The starting design was a 65-residue minibinder that laid a small β-sheet against a helix and neighboring loops of its target, a putative lumazine-binding protein from Endozoicomonadaceae. All structures and outcomes described here are model predictions, and none has been tested experimentally.

Target sequence: MSELASIEQLTTDYFRSLHEGDLETIRRLYHPACMLMCGDGRDINTMTMAQYLEVVSERVPPKEAGQPLFGSVVSIDLAGSETAMVKVNSAVQPRFFEDYLTLAKEAGAWKIVAKVYRVISS

Starting binder sequence: MLSKEEQLKEALRKEGLNPDDFPLDEIIEGFDDSSGGIYRDDNYVIAAALNPETGEYVFRIRKRK

Here is the predicted structure of the unmutated complex.
């Protein structure tokens, strides 16, 4: 499987994991040292993986709320065969997001090592 | 259709809770923001997500340990 095809599979798993609130999949996709950061033009809010997993465990998953499976890949930018940046659109409605996912390979598996995102204002 | 506030009040009542004991405006404000749609205080966690087809919110209300 090409690196591009592998990253596309990662994004598919990413959207489904958000949709279902699937902690097992999230733990597999994200590196444990991953930081999440969200900027709103004034402050940068940060989460560790432990904090993010707690958020996901506590929220109502999109699937449980009757939302459609949502997600689209905007771009995939490979830097060699072991580093990449992916831009996606995602949602946990009513919130919609633009996510920058920084990826690196660890032991042959692509991992999200940073997630910087914004909430799209209505 | 019930407003966000009315839906929250009904969800609290369904759990046997009195809506007057909660900061309803603060909780509702959090439904749409980057904080993840989760309200927490010392006693409760309240989460909500929108069903965009019906316009109704789905709630999880949990008492903290």
């Amino acid at each position: 499987m090409s690196e591009l095809a592998s990253i596309e599979q990662l994004t598919t798993d990413y959207f489904r994991s958000l949709h279902e609130g699937d902690l097992e999949t999230i733990r597999r996709l994200y590196h444990p040292a991953c930081m999440l950061m969200c900027g709103d033009g004034r402050d940068i809010n940060t989460m560790t993986m432990a904090q993010y997993l707690e958020v996901v465990s506590e929220r109502v998953p999109p699937k449980e709320a009757g939302q459609p499976l949502f997600g689209s890949v905007v771009s995939i930018d490979l830097a060699g065969s072991e580093t990449a940046m992916v831009k996606v659109n995602s949602a946990v409605q009513p919130r919609f997001f633009e996510d920058y996912l920084t990826l690196a390979k660890e032991a042959g598996a692509w991992k999200i090592v940073a997630k910087v995102y914004r909430v799209i204002s209505s | 259709m019930l407003s966000k506030e009315e839906q929250l009040k009904e969800a609290l009542r369904k759990e046997g809770l009195n809506p007057d004991d909660f900061p309803l405006d603060e909780i509702i404000e959090g439904f749409d923001d980057s904080s993840g749609g989760i309200y927490r205080d010392d006693n409760y966690v309240i989460a909500a997500a929108l069903n965009p087809e019906t316009g109704e919110y789905v709630f999880r209300i949990r008492k903290r340990k």

On the binder's sheet, I38, A47, A49 and V58 covered the target's stretch from V55 to A65, while R40, R60 and R62 formed salt bridges with the target's E58 and E64. The binder's L50 made backbone hydrogen bonds with target Q67 and Q93, and G36, in a binder loop, bonded to target R95. Below, changed positions always belong to the binder, and the residues they contact belong to the target.

The first design changed I to F at position 38, N to Y at 51 and R to W at 60. I38 had rested against V55, E58 and R59, N51 had bonded to the backbone of A65, and R60 had lain along V60 and P61, bonding to R59 and pairing with E64. Following these changes, the modelled complex showed greatly impaired binding. No reliable placement emerged. Three aromatic rings may have crowded the sheet's face, and tryptophan could not supply the salt bridge.

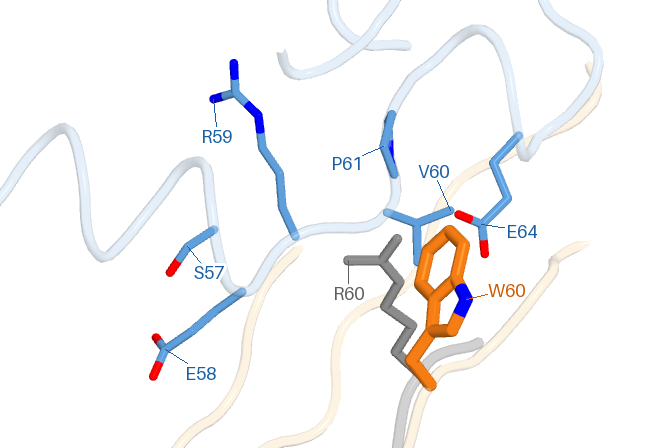
R to W at position 60, overlaid on the earlier pose near target R59, V60, P61 and E64, with the old side chain gray, the new one orange and target residues blue. Throughout, dashed lines are the polar contacts of just the one model drawn; the discussion ignores those that don't recur across predictions.

The next design changed F to A at position 31, A to D at 49 and P to Y at 52. F31 had grazed R95, A49 had met V60, and P52 had nestled against Q67 and Q93. This variant was expected to bind much more weakly than the starting design. Its position on the target was uncertain. A carboxylate pressed against valine was one plausible cost.

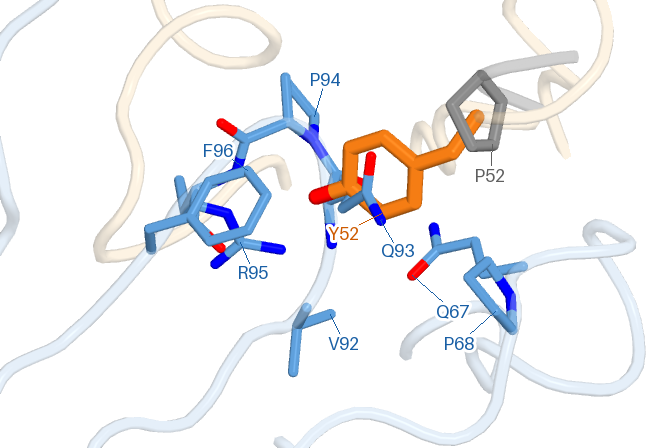
P to Y at position 52, overlaid on the earlier pose near target Q67, Q93 and P94.

Then came G to R at position 37, R to I at 40 and V to L at 58. G37 had brushed R95, R40 had paired with E58, and V58 had sat against V60 and A65. The model estimated that these changes sharply diminished binding. It found no dependable arrangement, perhaps because one favorable charge pair was removed while a positive charge was added near R95.

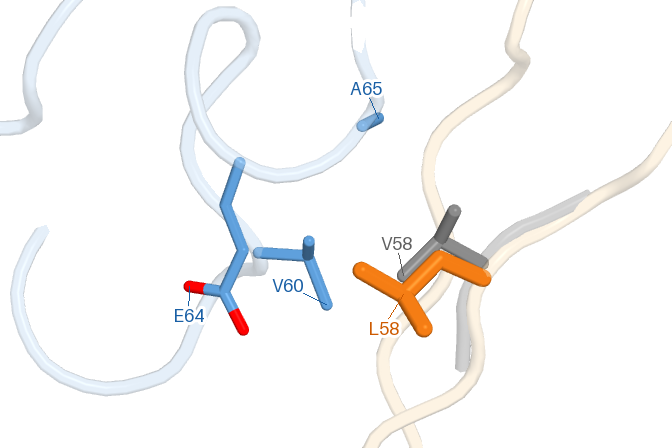
V to L at position 58, beside target V60, E64 and A65.

Another design changed F to M at position 31, L to I at 50 and R to M at 60. F31 had lain at the fringe of R95, L50 had bonded to Q67 and Q93 and touched P94, and R60 had spanned R59 to E64. In the prediction, the binder became far less sticky toward the target. No trustworthy complex resulted. Methionine matches much of arginine's length but lacks its charge, which may have mattered beside E64.

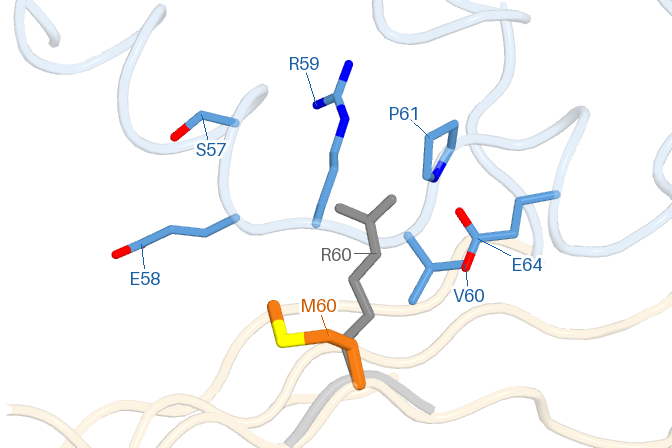
R to M at position 60, overlaid on the earlier pose near target R59, V60, P61 and E64.

In the loop before the first strand, a design changed S to D at position 34, S to A at 35 and G to H at 36. S34 had skimmed C38, N45, Y117 and V119, S35 had no lasting partner, and G36 had bonded to R95. On this prediction, the changes would make binding stronger, and the design became the current lead. H36 lay against M47 and V55 and hydrogen-bonded to R59 and Y117, while A35 lightly met R95, F97 and V119. The binder's D32 and D34 backbones bonded to R95, and its R60 reached the backbone of S57. Histidine offers both a flat ring and polar nitrogens, which plausibly suited this mixed surface, though its share of the gain was not isolated.

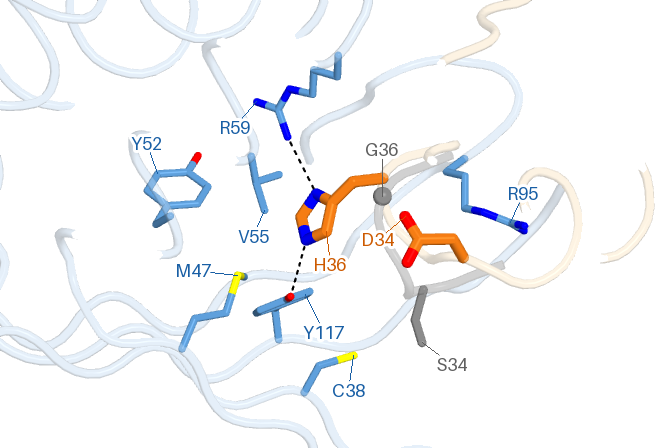
G to H at position 36 and S to D at 34, among target M47, V55, R59, R95 and Y117.

The following design changed H to F at position 36, P to Y at 52 and F to D at 59. H36 had joined M47, V55, R59 and Y117, P52 had met Q67 and Q93, and F59 had only glanced V60. After these changes, predicted binding was greatly reduced. The model could not settle on a placement. Phenylalanine cannot make histidine's hydrogen bonds, and aspartate at 59 may have unsettled the binder's own sheet.

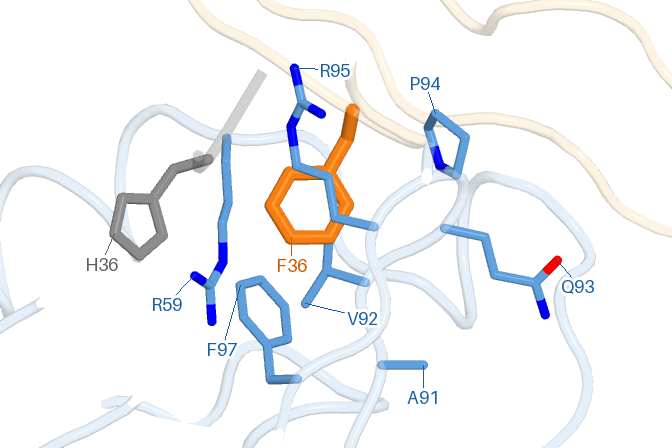
H to F at position 36, overlaid on the earlier pose near target R59, R95 and F97.

Next, Y was changed to W at position 57, on the third strand, where tyrosine had made no consistent contact. The modelled complex showed improved binding, and this design became the current lead. W57 reached P94, and the binder's N51 settled against G66. Aromatic rings stack well on proline, and the larger indole probably bridged a gap that tyrosine could not.

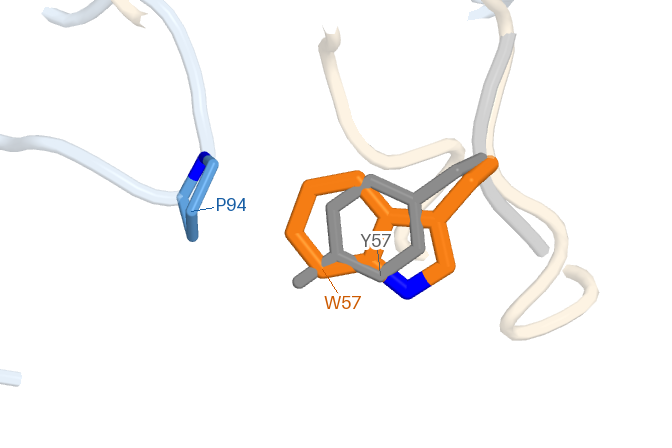
Y to W at position 57, beside target P94.

A further design changed A to D at position 35, V to I at 45 and W back to Y at 57. A35 had lightly touched R95, F97 and V119, V45 had leaned on E58, and W57 on P94. The variant was predicted to bind about as well as the current lead, which was kept. D35 gained a salt bridge and a backbone bond with R95, I45 still met E58, and Y57 lost P94. The binder's H36 exchanged its contact with M47 for one with R59. Gains and losses may have cancelled.

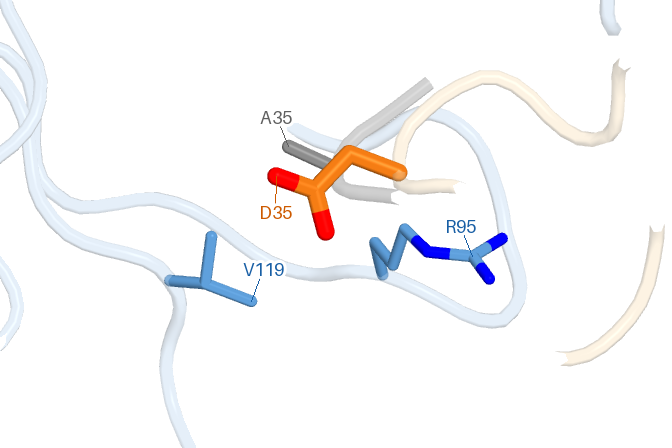
A to D at position 35, beside target R95 and V119.

Then D was changed to E at position 34, G to Y at 37 and A to G at 47. D34 had bonded to R95 through its backbone, G37 had brushed the same residue, and A47 had rested on R59. The model estimated that binding was greatly diminished. Y37 reached P94, but E34 lost the bond and G47 only grazed E58 and V60. Removing the methyl group at 47 probably left a gap and loosened the strand.

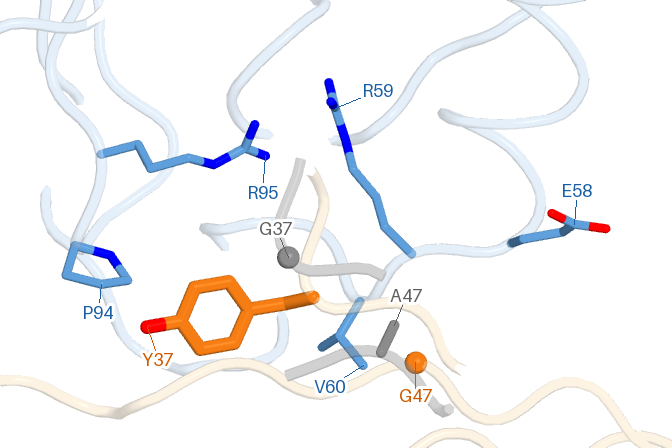
A to G at position 47 and G to Y at 37, near target E58, R59, V60, P94 and R95.

Another design changed D to G at position 32, N to G at 51 and V to L at 58. D32 had bonded to R95, N51 had lain against A65 and G66, and V58 against V60 and A65. These changes were predicted to render the binder far less sticky. No credible binding position was found. Glycines may have made the helix and strand too flexible, and leucine may have fitted poorly in valine's place.

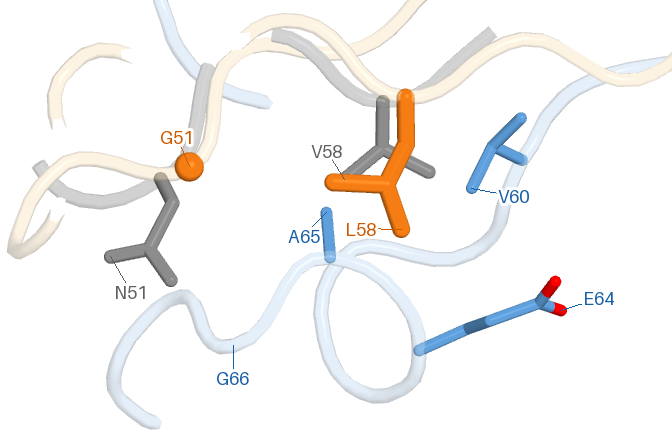
V to L at position 58 and N to G at 51, near target V60, A65 and G66.

Around the end of the second helix, a design changed F to L at position 31, D to L at 32 and A to V at 35. F31 and D32 had made backbone bonds to R95, and A35 had just reached R95, F97 and V119. On this prediction, binding would be stronger, and the design became the current lead. Both leucines kept the backbone bonds, while V35 added its own and fitted against F97 and V119. The binder's L50 gained packing with Q93, though its N51 left G66 and its W57 left P94. Valine plausibly filled a hydrophobic patch better than alanine, but the leucines may also have contributed.

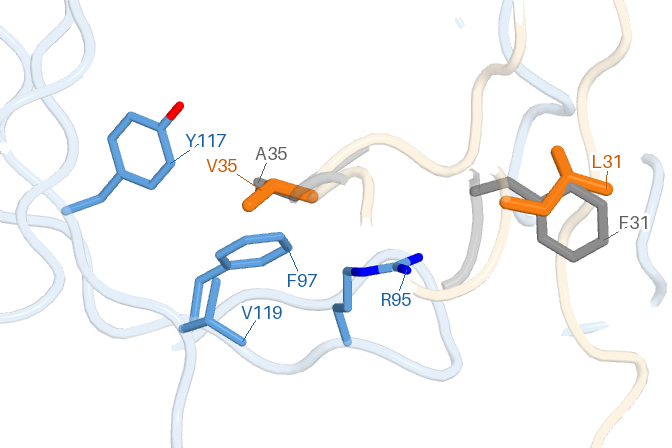
A to V at position 35 and F to L at 31, near target R95, F97, Y117 and V119.

The next design changed D to E at position 33, A to P at 49 and R to N at 62. D33 had brushed R95, A49 had met V60, and R62 now only skimmed S57 and E58. Predicted binding was greatly reduced. E33 remained marginal, P49 touched V60 and A65, and N62 had no steady partner. Elsewhere on the binder, H36 lost its bond to R59, I38 lost E58 and R60 lost P61. Proline lacks a backbone NH and may have distorted the sheet.

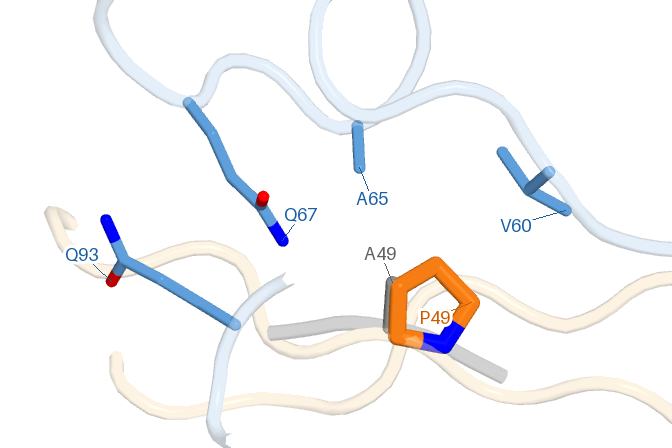
A to P at position 49, near target V60, A65, Q67 and Q93.

Then came D to S at position 34, I to L at 38 and R to K at 62. D34 had bonded to R95, I38 had covered V55, E58 and R59, and R62 had grazed S57 and E58. The modelled complex showed severely impaired binding. S34 and L38 kept the same partners, K62 had none, and only small shifts occurred elsewhere. The contacts did not explain so large a drop.

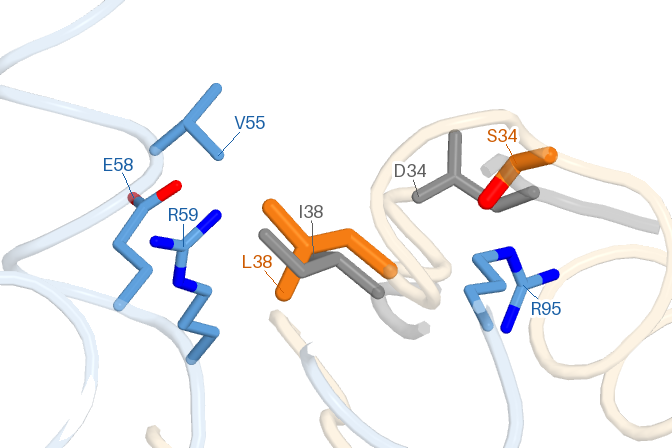
I to L at position 38 and D to S at 34, near target V55, E58, R59 and R95.

A single change followed, P to S at position 52, where proline had sat against Q67 and Q93. This variant was expected to bind more weakly than the current lead. S52 made only faint contacts with Q93 and the loop from A65 to P68. Proline's compact, rigid ring probably both filled the spot and held the binder's turn in shape.

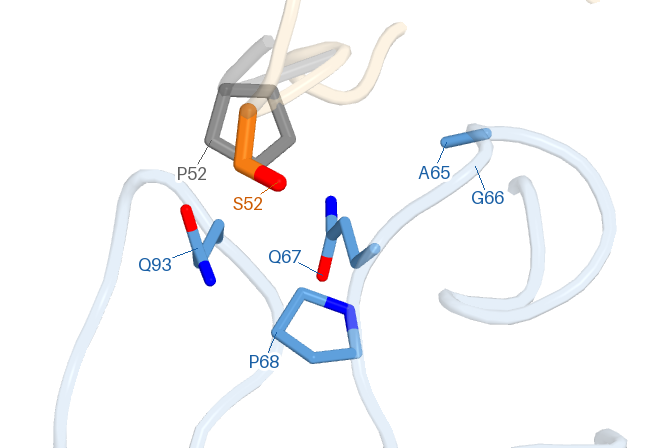
P to S at position 52, beside target A65, G66, Q67, P68 and Q93.

Another design changed I to A at position 38, A to L at 47 and A to S at 49. I38 had covered V55, E58 and R59, A47 had met R59, and A49 had met V60. The model estimated that binding was sharply diminished. It could not place the binder reliably. Moving bulk from 38 to 47 may have left a hollow at one site and a clash at the other.

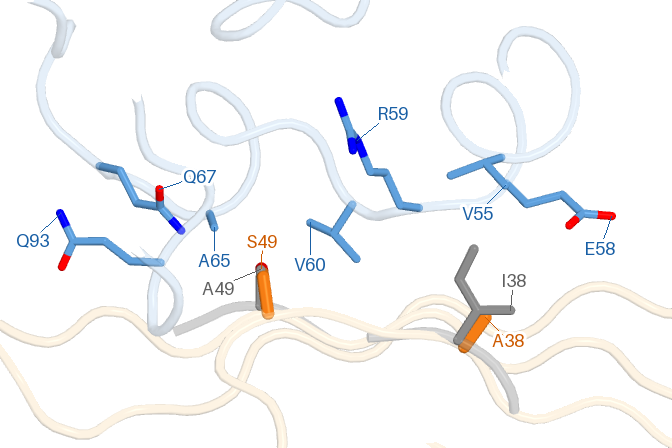
A to S at position 49 and I to A at 38, overlaid on the earlier pose near target V55, E58, R59 and V60.

Next came L to M at position 32, D to E at 34 and R to K at 40. L32 and D34 had made backbone bonds to R95, and R40 had paired with E58. In the prediction, the binder became much less sticky. Both backbone bonds survived, and K40 paired with E54 as well as E58. The binder's W57 regained P94 and its R60 lay against R59, while its L50 lost packing with Q93. These contacts offered no clear explanation.

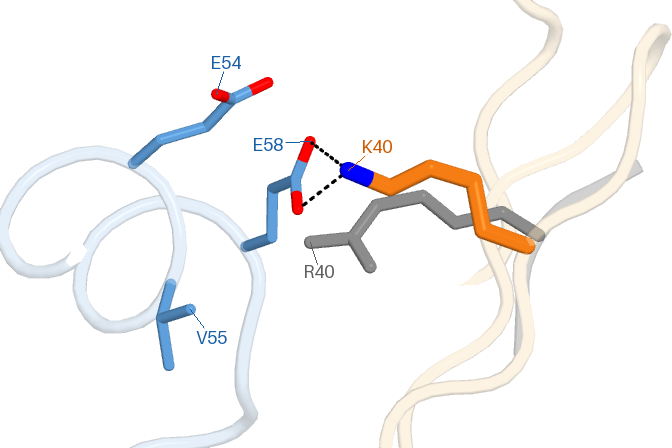
R to K at position 40, beside target E54, V55 and E58.

A further design changed V to D at position 35, V to K at 45 and A to L at 48. V35 had bonded to R95 and fitted against F97 and V119, V45 had leaned on E58, and A48 had grazed V60. On this prediction, binding would be far weaker. No dependable complex emerged. Aspartate gave up valine's hydrophobic surface, but it had been tolerated at 35 in an earlier combination, so the changes at 45 and 48 were also suspects.

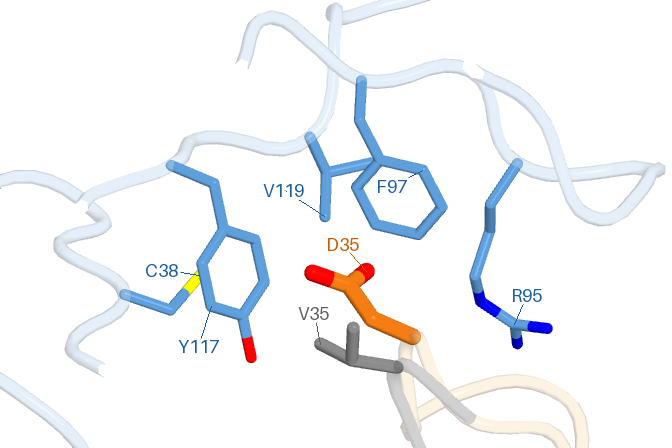
V to D at position 35, overlaid on the earlier pose near target R95, F97 and V119.

The best design overall therefore carried L31, L32, D34, V35, H36 and W57. It was predicted to bind far better than the starting design, with a confidently modelled interface.

Final binder sequence: MLSKEEQLKEALRKEGLNPDDFPLDEIIEGLLDDVHGIYRDDNYVIAAALNPETGEWVFRIRKRK

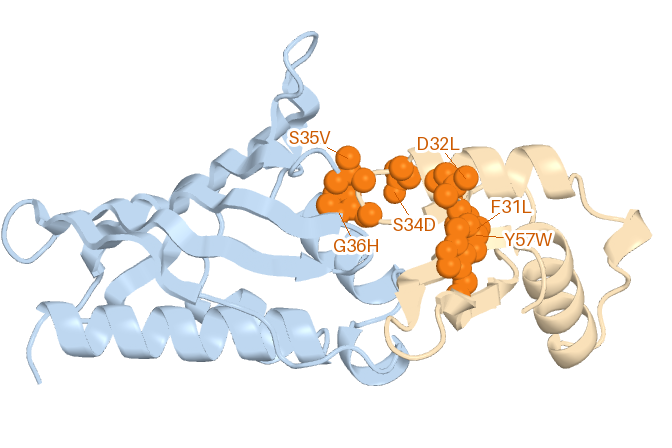
The whole final complex, with the target pale blue, the binder pale orange and side chains that differ from the start shown as orange spheres.

For this target, the predictions favored a binder whose backbone at 31, 32, 34 and 35 hydrogen-bonded to target R95. They favored a small hydrophobic side chain at 35 for target F97 and V119, and a hydrogen-bonding ring at 36 for target M47, V55 and R59. On the binder's sheet, they favored branched hydrophobic residues at 38, 45 and 58, alanines at 47 and 49, and arginines at 40 and 60 facing target E58 and E64. The binder's L50 and P52 held the edge at target Q67 and Q93. Single changes supported proline at 52 and tryptophan at 57, although the tryptophan's contact with target P94 did not persist.

The predictions disfavored serine at 52 and, less certainly because the changes came in groups, added bulk on the sheet's face, loss of charge at 40 or 60, glycine or proline within the strands, and replacing aspartate at 34.